Researcher: The target is the C-terminal domain-containing protein of the anti-sigma-28 factor FlgM type, from Pseudomonadota.

Target sequence: MAQQMGSGEIADLVHQMEQSEDDPRRCYALVKQRISEFRQSGYAIPDDLVRMERALMVECMQASQGR

The starting minibinder, 79 residues long: NPYAGLTPEESLAAARRAIREGRRREAREIYATFVRVALARGTPEHLRALRELVAILQANGLSKLTAPLVTAEIDRLEQ

Computed backbone of the complex, before any changes:
């Protein structure tokens, strides 16, 4: 049975994202990397984190189209 | 970190002041610091204050991406 991300892991991710909030591509890379790391360690990924990854992907695609 | 020792009410007051004065980066740092403190302590007082802080930041266009993740964790800790 998969373990769930703990409050400490959530708080660490929030801190990293708040330091990068002006750069959606950096936020996207952070979230993708963190999800990958936790899946490899056997953690279940919260639905809200998956939704956040998708929102960032959409934002990054929109930014590239507005050149 | 000057915000790590604040009480829940002091954190809220500091964040409101930072937002009122246009110091958005400071407001984000107060928020990120209090997320760590409140989720670690997990008391009803801390979680209520964190939920209020999330609402304050969201109302001011801050932390839109992280707010749902924090709210879900608050909900999990409260059952």
């Amino acid at each position: 049975m998969a373990q769930q991300m703990g409050s400490g892991e959530i708080a660490d991710l929030v801190h990293q994202m708040e330091q990068s909030e002006d750069d959606p591509r950096r936020c996207y890379a952070l979230v993708k990397q963190r999800i990958s790391e936790f899946r490899q360690s056997g953690y279940a990924i919260p639905d809200d984190l998956v939704r956040m990854e998708r929102a960032l992907m959409v934002e990054c695609m929109q930014a590239s189209q507005g050149r | 970190n000057p915000y790590a020792g604040l009480t829940p009410e002091e954190s809220l007051a500091a964040a409101r002041r930072a937002i009122r004065e246009g110091r958005r980066r400071e407001a984000r740092e107060i928020y990120a610091t209090f997320v760590r403190v409140a989720l670690a302590r997990g008391t009803p007082e801390h979680l209520r204050a964190l939920r209020e802080l999330v609402a304050i930041l969201q109302a001011n266009g801050l932390s839109k991406l992280t707010a749902p993740l924090v709210t879900a964790e608050i909900d999990r800790l409260e059952q």

What is the site like?

Modeller: It is mostly helical. The target offers nonpolar side chains such as I10, V14, M17, L49, M52 and L56, bordered by S7 and the acidic D12, E18, E21 and D22. The binder meets it with helix 2, helix 4 and the loop before helix 4. All structures and outcomes here are model predictions, untested by experiment.

Researcher: Taking the start as the current lead, can the binder swaps L39→I + L69→H be regarded as beneficial?

Modeller: No, they are predicted to be detrimental. I39 still touches the target's S7. But where L69 lies against the target's I10, L49 and M52, histidine reaches only M52. A polar ring probably suits that greasy patch poorly, though the swaps aren't separated.

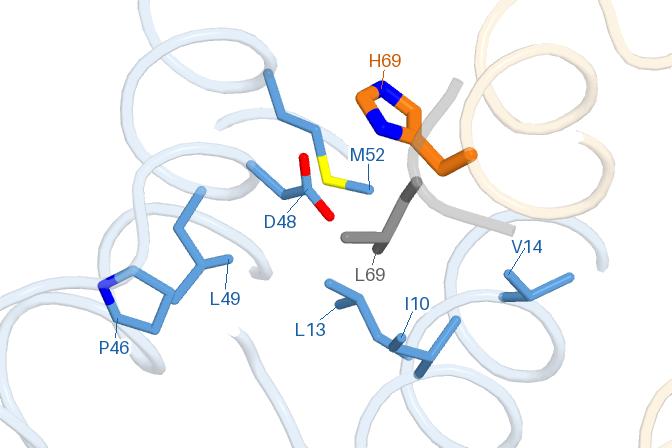
L69→H near the target's I10, L49 and M52, with the old side chain gray, the new one orange and target residues blue. In every panel, a dashed line is a polar contact in that particular model; the text counts only contacts that most of the models share.

Researcher: If we introduce S63→K + L65→V, should we expect the binder to improve?

Modeller: No, expect no meaningful change. Loop position 63 trades a hydrogen bond to the target's E18 for contact with D22. Its neighbour at 65 keeps the target's L56 and exchanges M17 for M52. The trades may roughly cancel.

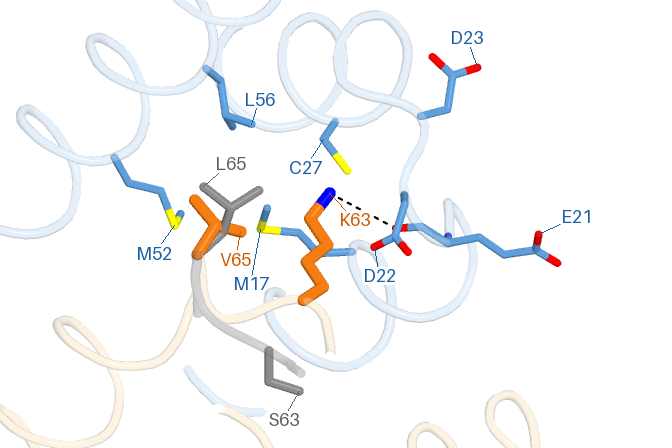
S63→K + L65→V, with the target's M17, D22, M52 and L56.

Researcher: I only have budget for variants that improve binding. Does Y31→R + L69→V qualify?

Modeller: It doesn't; predicted binding goes down. V69 keeps leucine's partners. On helix 2, R31 forms salt bridges with the target's E18 and E21 but leaves V14, as does the binder's V35, and the binder's A32 loses H15 and E18. The new charge pairs may not repay the lost packing, but either swap could be responsible.

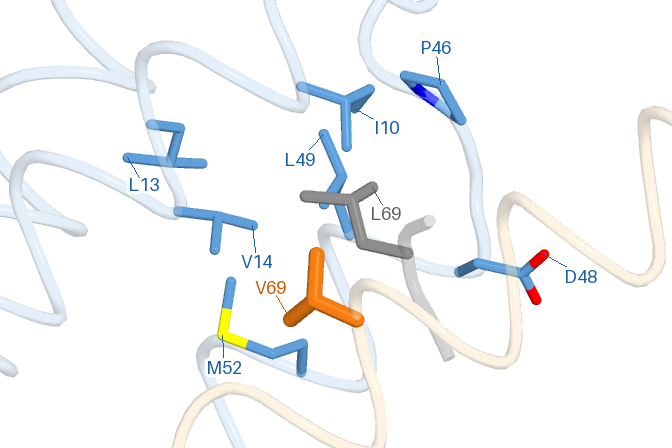
L69→V, with the target's I10, L49 and M52.

Researcher: Is Y31→H alone beneficial for engaging the target?

Modeller: No, it is predicted to be inconsequential. Tyrosine rests against the target's V14 and E18, while histidine hydrogen-bonds to E18 instead. Losing this V14 contact is apparently tolerable in itself.

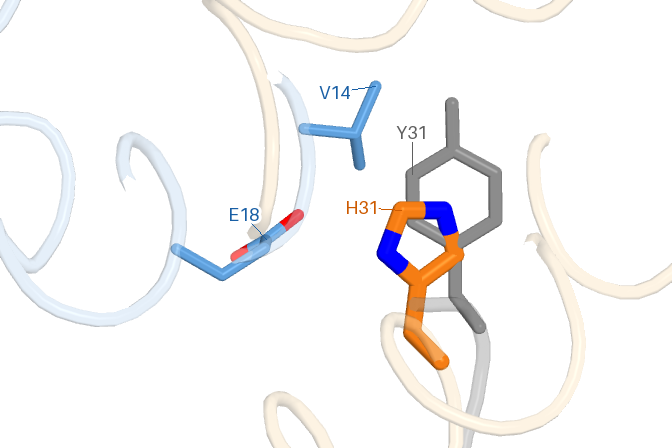
Y31→H, with the target's V14 and E18.

Researcher: Should we expect an improvement from L65→N?

Modeller: No, expect much the same binding. Asparagine stays against the target's L56 but gives up M17, and the binder's R25 gains a salt bridge to D22. Leucine seems to add little here that a small polar residue can't match.

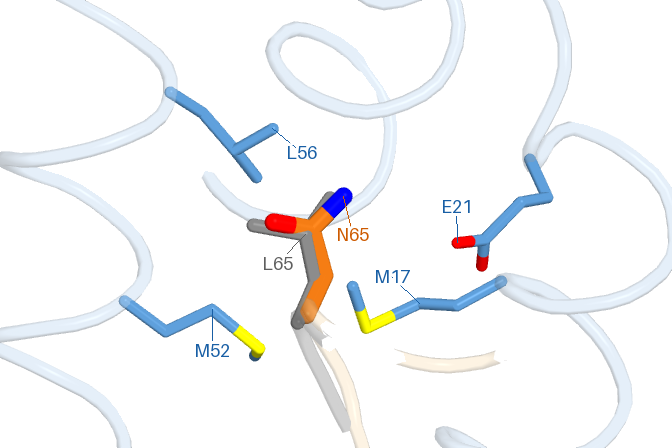
L65→N, with the target's M17 and L56.

Researcher: Does L39→K + E73→K earn a place in my budget?

Modeller: It doesn't; predicted binding falls sharply, and the variant can't be placed reliably on the target. In the current lead, both residues touch the target's S7, with E73 hydrogen-bonding to it and also meeting I10. Two lysines so close together might repel each other, but that is conjecture.

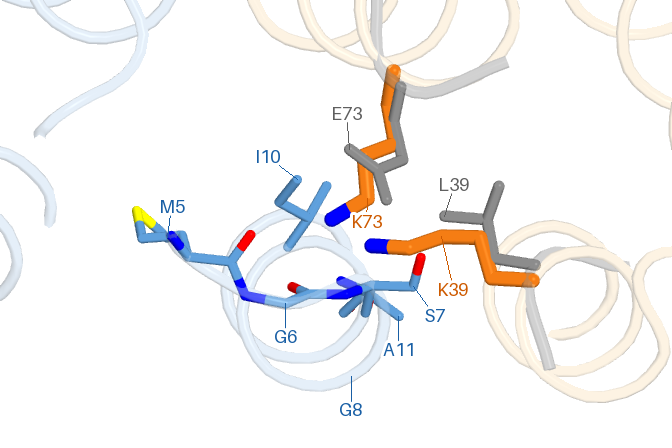
L39→K + E73→K laid onto the earlier design's pose, near the target's S7 and I10.

Researcher: Can R28→H + R76→K be regarded as beneficial?

Modeller: No, the predicted effect is negligible. H28 replaces arginine's salt bridge to the target's E21 with hydrogen bonds to E18 and E21, which may compensate. Position 76 only grazes the target with either residue.

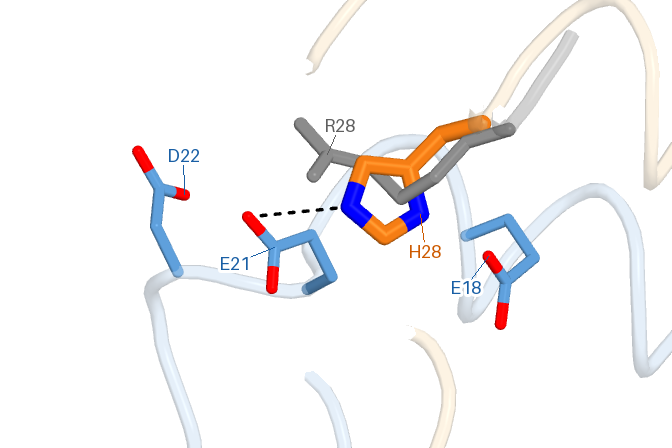
R28→H, with the target's E18, E21 and D22.

Researcher: If we introduce L69→S + E73→L, should the binder improve?

Modeller: No, expect a steep decline, with no trustworthy model of the complex. Serine is too small and polar to cover the target's I10, L49 and M52 as leucine does, and L73's side chain cannot hydrogen-bond to S7. Either loss from helix 4 could matter.

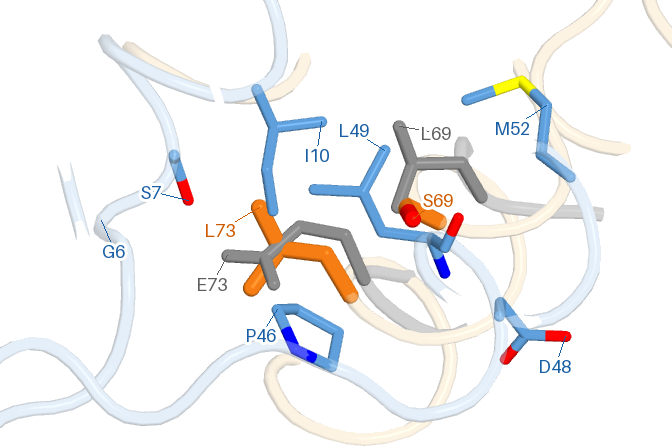
L69→S + E73→L laid onto the earlier design's pose, near the target's S7, I10, L49 and M52.

Researcher: Does L65→Y qualify for the budget?

Modeller: It qualifies; predicted binding goes up, and this becomes the current lead. Leucine touches the target's M17 and L56. Tyrosine leaves M17 but spreads across D22, P24, C27, L56 and E59, and hydrogen-bonds to E59. The binder's S63 backbone also bonds to D22. A large ring with a polar tip seems suited to this nonpolar surface with its acidic rim.

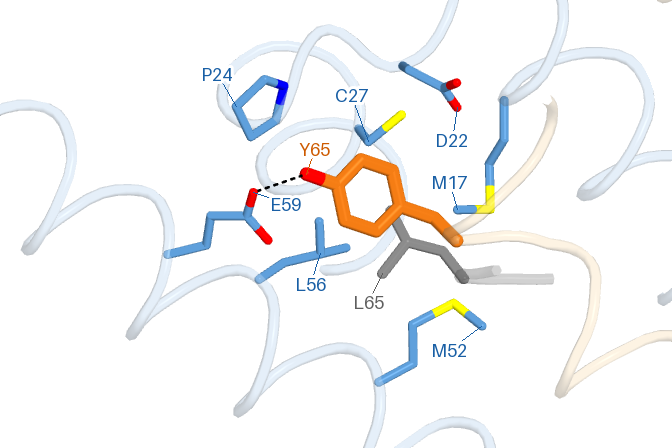
L65→Y, with the target's D22, P24, C27, L56 and E59.

Researcher: On that background, is A72→M + E73→K beneficial?

Modeller: No, it is predicted to be inconsequential. M72 adds the target's P46 to alanine's contact with D48. K73 still lies against S7 and I10 but loses glutamate's hydrogen bond. Lysine is tolerated here, which suggests the earlier collapse involved L39→K or the combination, although the background differs.

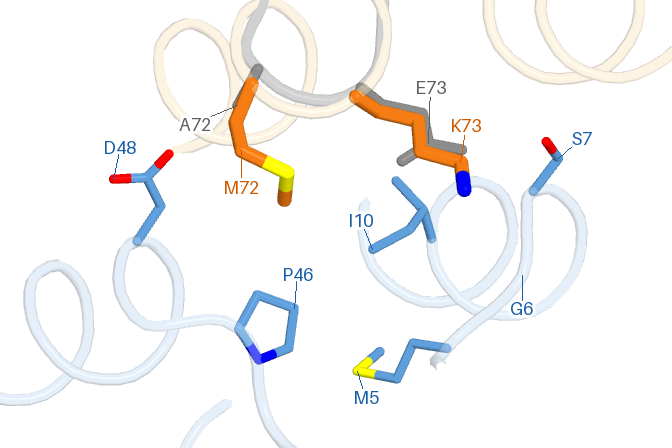
A72→M + E73→K, with the target's S7, I10, P46 and D48.

Researcher: Should we expect R28→N to improve the binder?

Modeller: No, expect a decline. In the current lead, R28 forms salt bridges with the target's E18 and D22. Asparagine touches E18 and hydrogen-bonds to E21, but the bridges go, and the binder's S63 and Y65 both lose D22. Arginine's reach may help seat the loop. Histidine was tolerated in an earlier pair, so charge may not be the whole story.

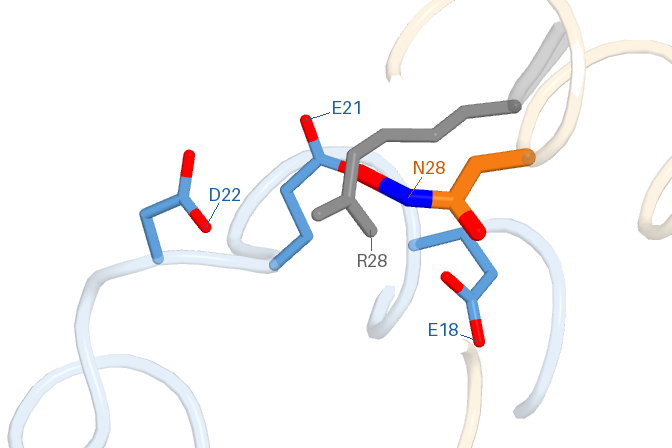
R28→N, with the target's E18, E21 and D22.

Researcher: With funds only for improvements, do I include I30→V + T66→S?

Modeller: Yes; predicted binding goes up, so both swaps join Y65 in the current lead. Position 30 has no lasting target contact either way. S66, on helix 4, keeps threonine's contacts with the target's V14 and M17 and its hydrogen bond to E18. Nearby, the binder's K64 backbone bonds to D22 and Y65 reaches M52. Smaller side chains may let the binder settle closer, but neither swap can claim the credit alone.

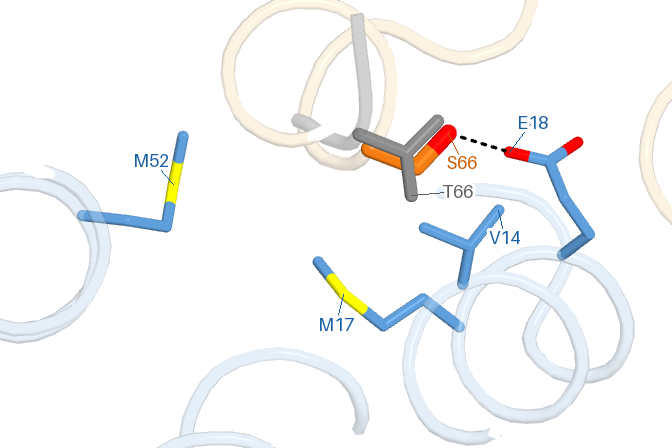
T66→S, with the target's V14, M17, E18 and M52.

Researcher: Can R25→K be regarded as beneficial?

Modeller: No, it makes no real predicted difference. Arginine forms a salt bridge with the target's E21, which lysine only brushes. That bridge from helix 2 looks dispensable.

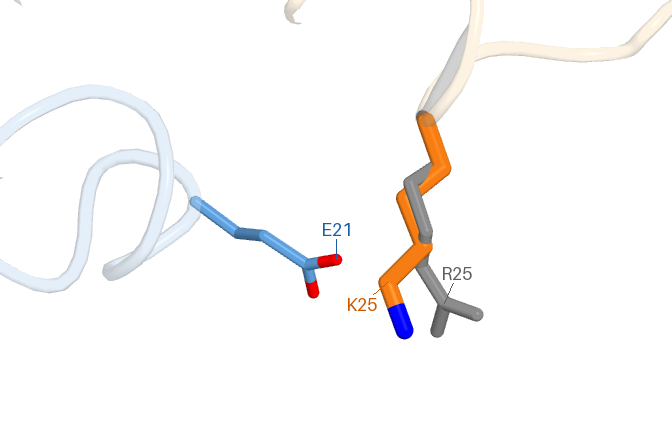
R25→K, with the target's E21.

Researcher: If we introduce Y31→M, should we expect a gain?

Modeller: No, expect no meaningful change. Methionine covers the target's V14 and E18 as tyrosine does, so an aromatic ring seems unnecessary.

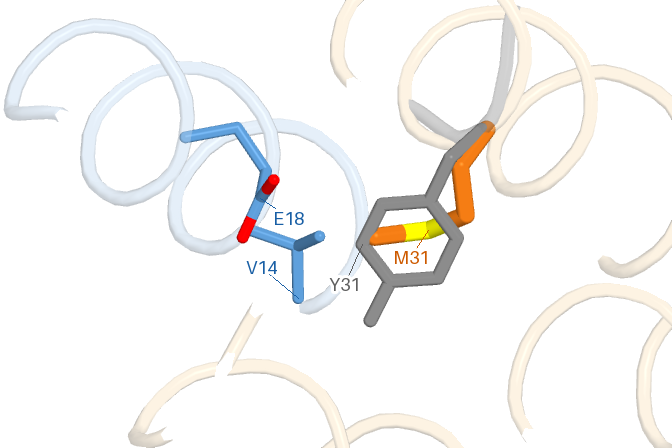
Y31→M, with the target's V14 and E18.

Researcher: Is P68→K + E73→K worth the budget?

Modeller: It isn't; predicted binding is flat. P68 sits against the target's M52, which lysine hardly reaches. K73 stays by S7 and I10, and bonds to the backbone of M5 in place of S7. Small gains and losses elsewhere appear to balance.

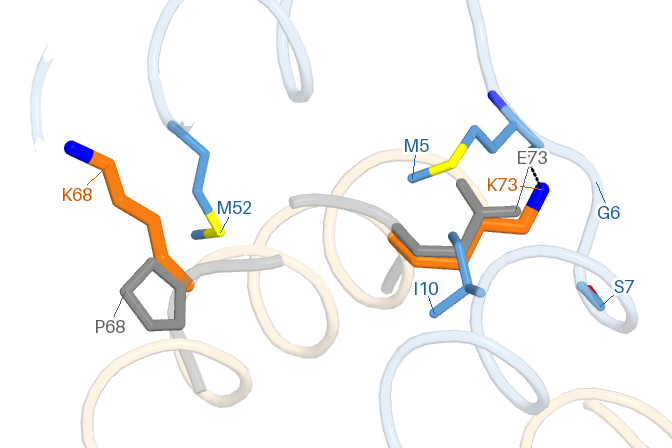
P68→K + E73→K, with the target's M5, S7, I10 and M52.

Researcher: Is Y65→T + E73→R beneficial for engagement?

Modeller: No, it is predicted to be detrimental. T65 touches the target's M17, C27 and L56 and hydrogen-bonds to D22, but gives up P24, M52 and E59. The binder's K64 also loses its bonds to D22 and E59. R73 still bonds to S7 and meets I10, so the missing tyrosine is the likelier cause.

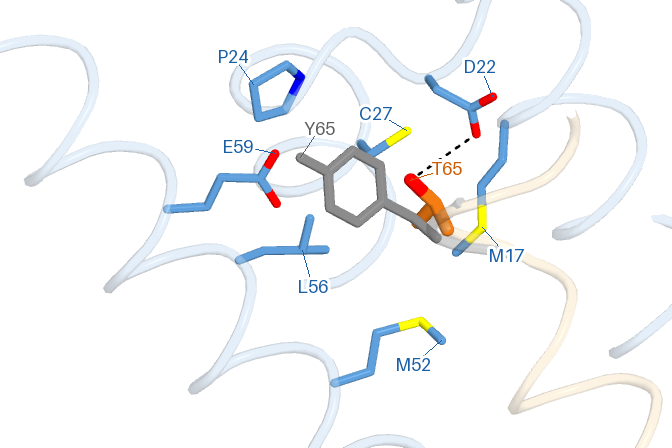
Y65→T, with the target's D22, P24, C27, M52, L56 and E59.

Researcher: Should we expect A32→V to help?

Modeller: No, expect about the same binding. Valine meets the target's H15 and E18 just as alanine does. The extra bulk on helix 2 fits but finds no new partner.

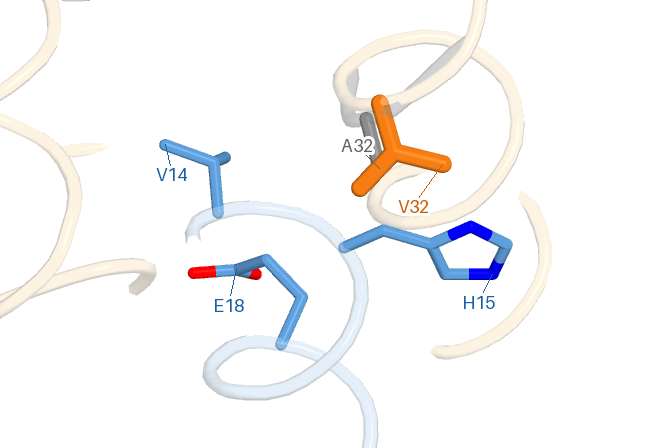
A32→V, with the target's H15 and E18.

Researcher: Does Y31→W + E73→D qualify as an improvement?

Modeller: It doesn't; predicted binding is flat. Tryptophan lies against the target's V14 and E18 like tyrosine, and the shorter aspartate preserves the S7 hydrogen bond and the I10 contact. Both seem to do the old job.

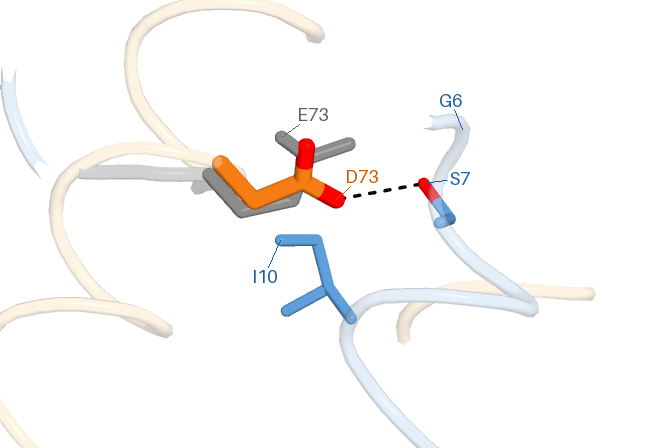
E73→D, with the target's G6, S7 and I10.

Researcher: Which design is best overall?

Modeller: The one carrying I30→V + L65→Y + T66→S. It is predicted to bind far better than the start, with a confidently modelled interface.

Final sequence: NPYAGLTPEESLAAARRAIREGRRREAREVYATFVRVALARGTPEHLRALRELVAILQANGLSKYSAPLVTAEIDRLEQ

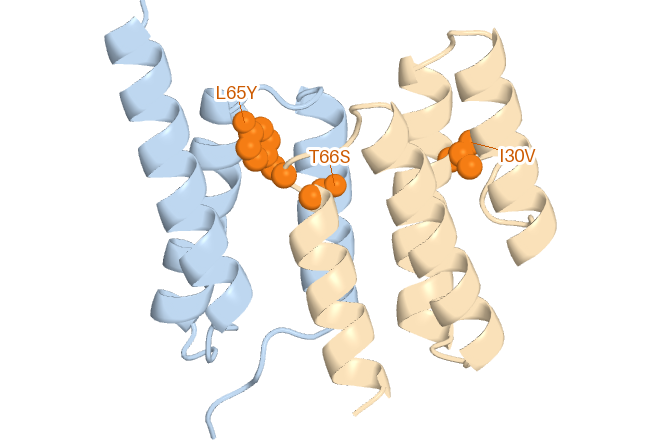
The whole final complex, with the target pale blue, the binder pale orange and the side chains that differ from the start as orange spheres.

Researcher: So what does this target want from a binder?

Modeller: The predictions most clearly favor tyrosine at binder position 65, spanning the target's P24, C27, M52 and L56 and bonding to E59. They favor arginine at 28, facing the acidic E18, E21 and D22, and serine at 66 bonding to E18, though that evidence comes paired with valine at 30. Leucine looks worth keeping at 69, against the target's M17, L49 and M52. Every variant changing it declines, but each carries a second swap.

There is more freedom elsewhere. Binder position 31 accepts histidine, methionine or tryptophan, 32 accepts valine, 25 accepts lysine, and 73 accepts aspartate or lysine in some pairings, all without predicted gain.

The predictions argue against asparagine at 28, shrinking Y65, and polar residues at 69. Above all, they disfavor L39→K + E73→K and L69→S + E73→L, each of which changes two interface residues together near the target's S7 and I10.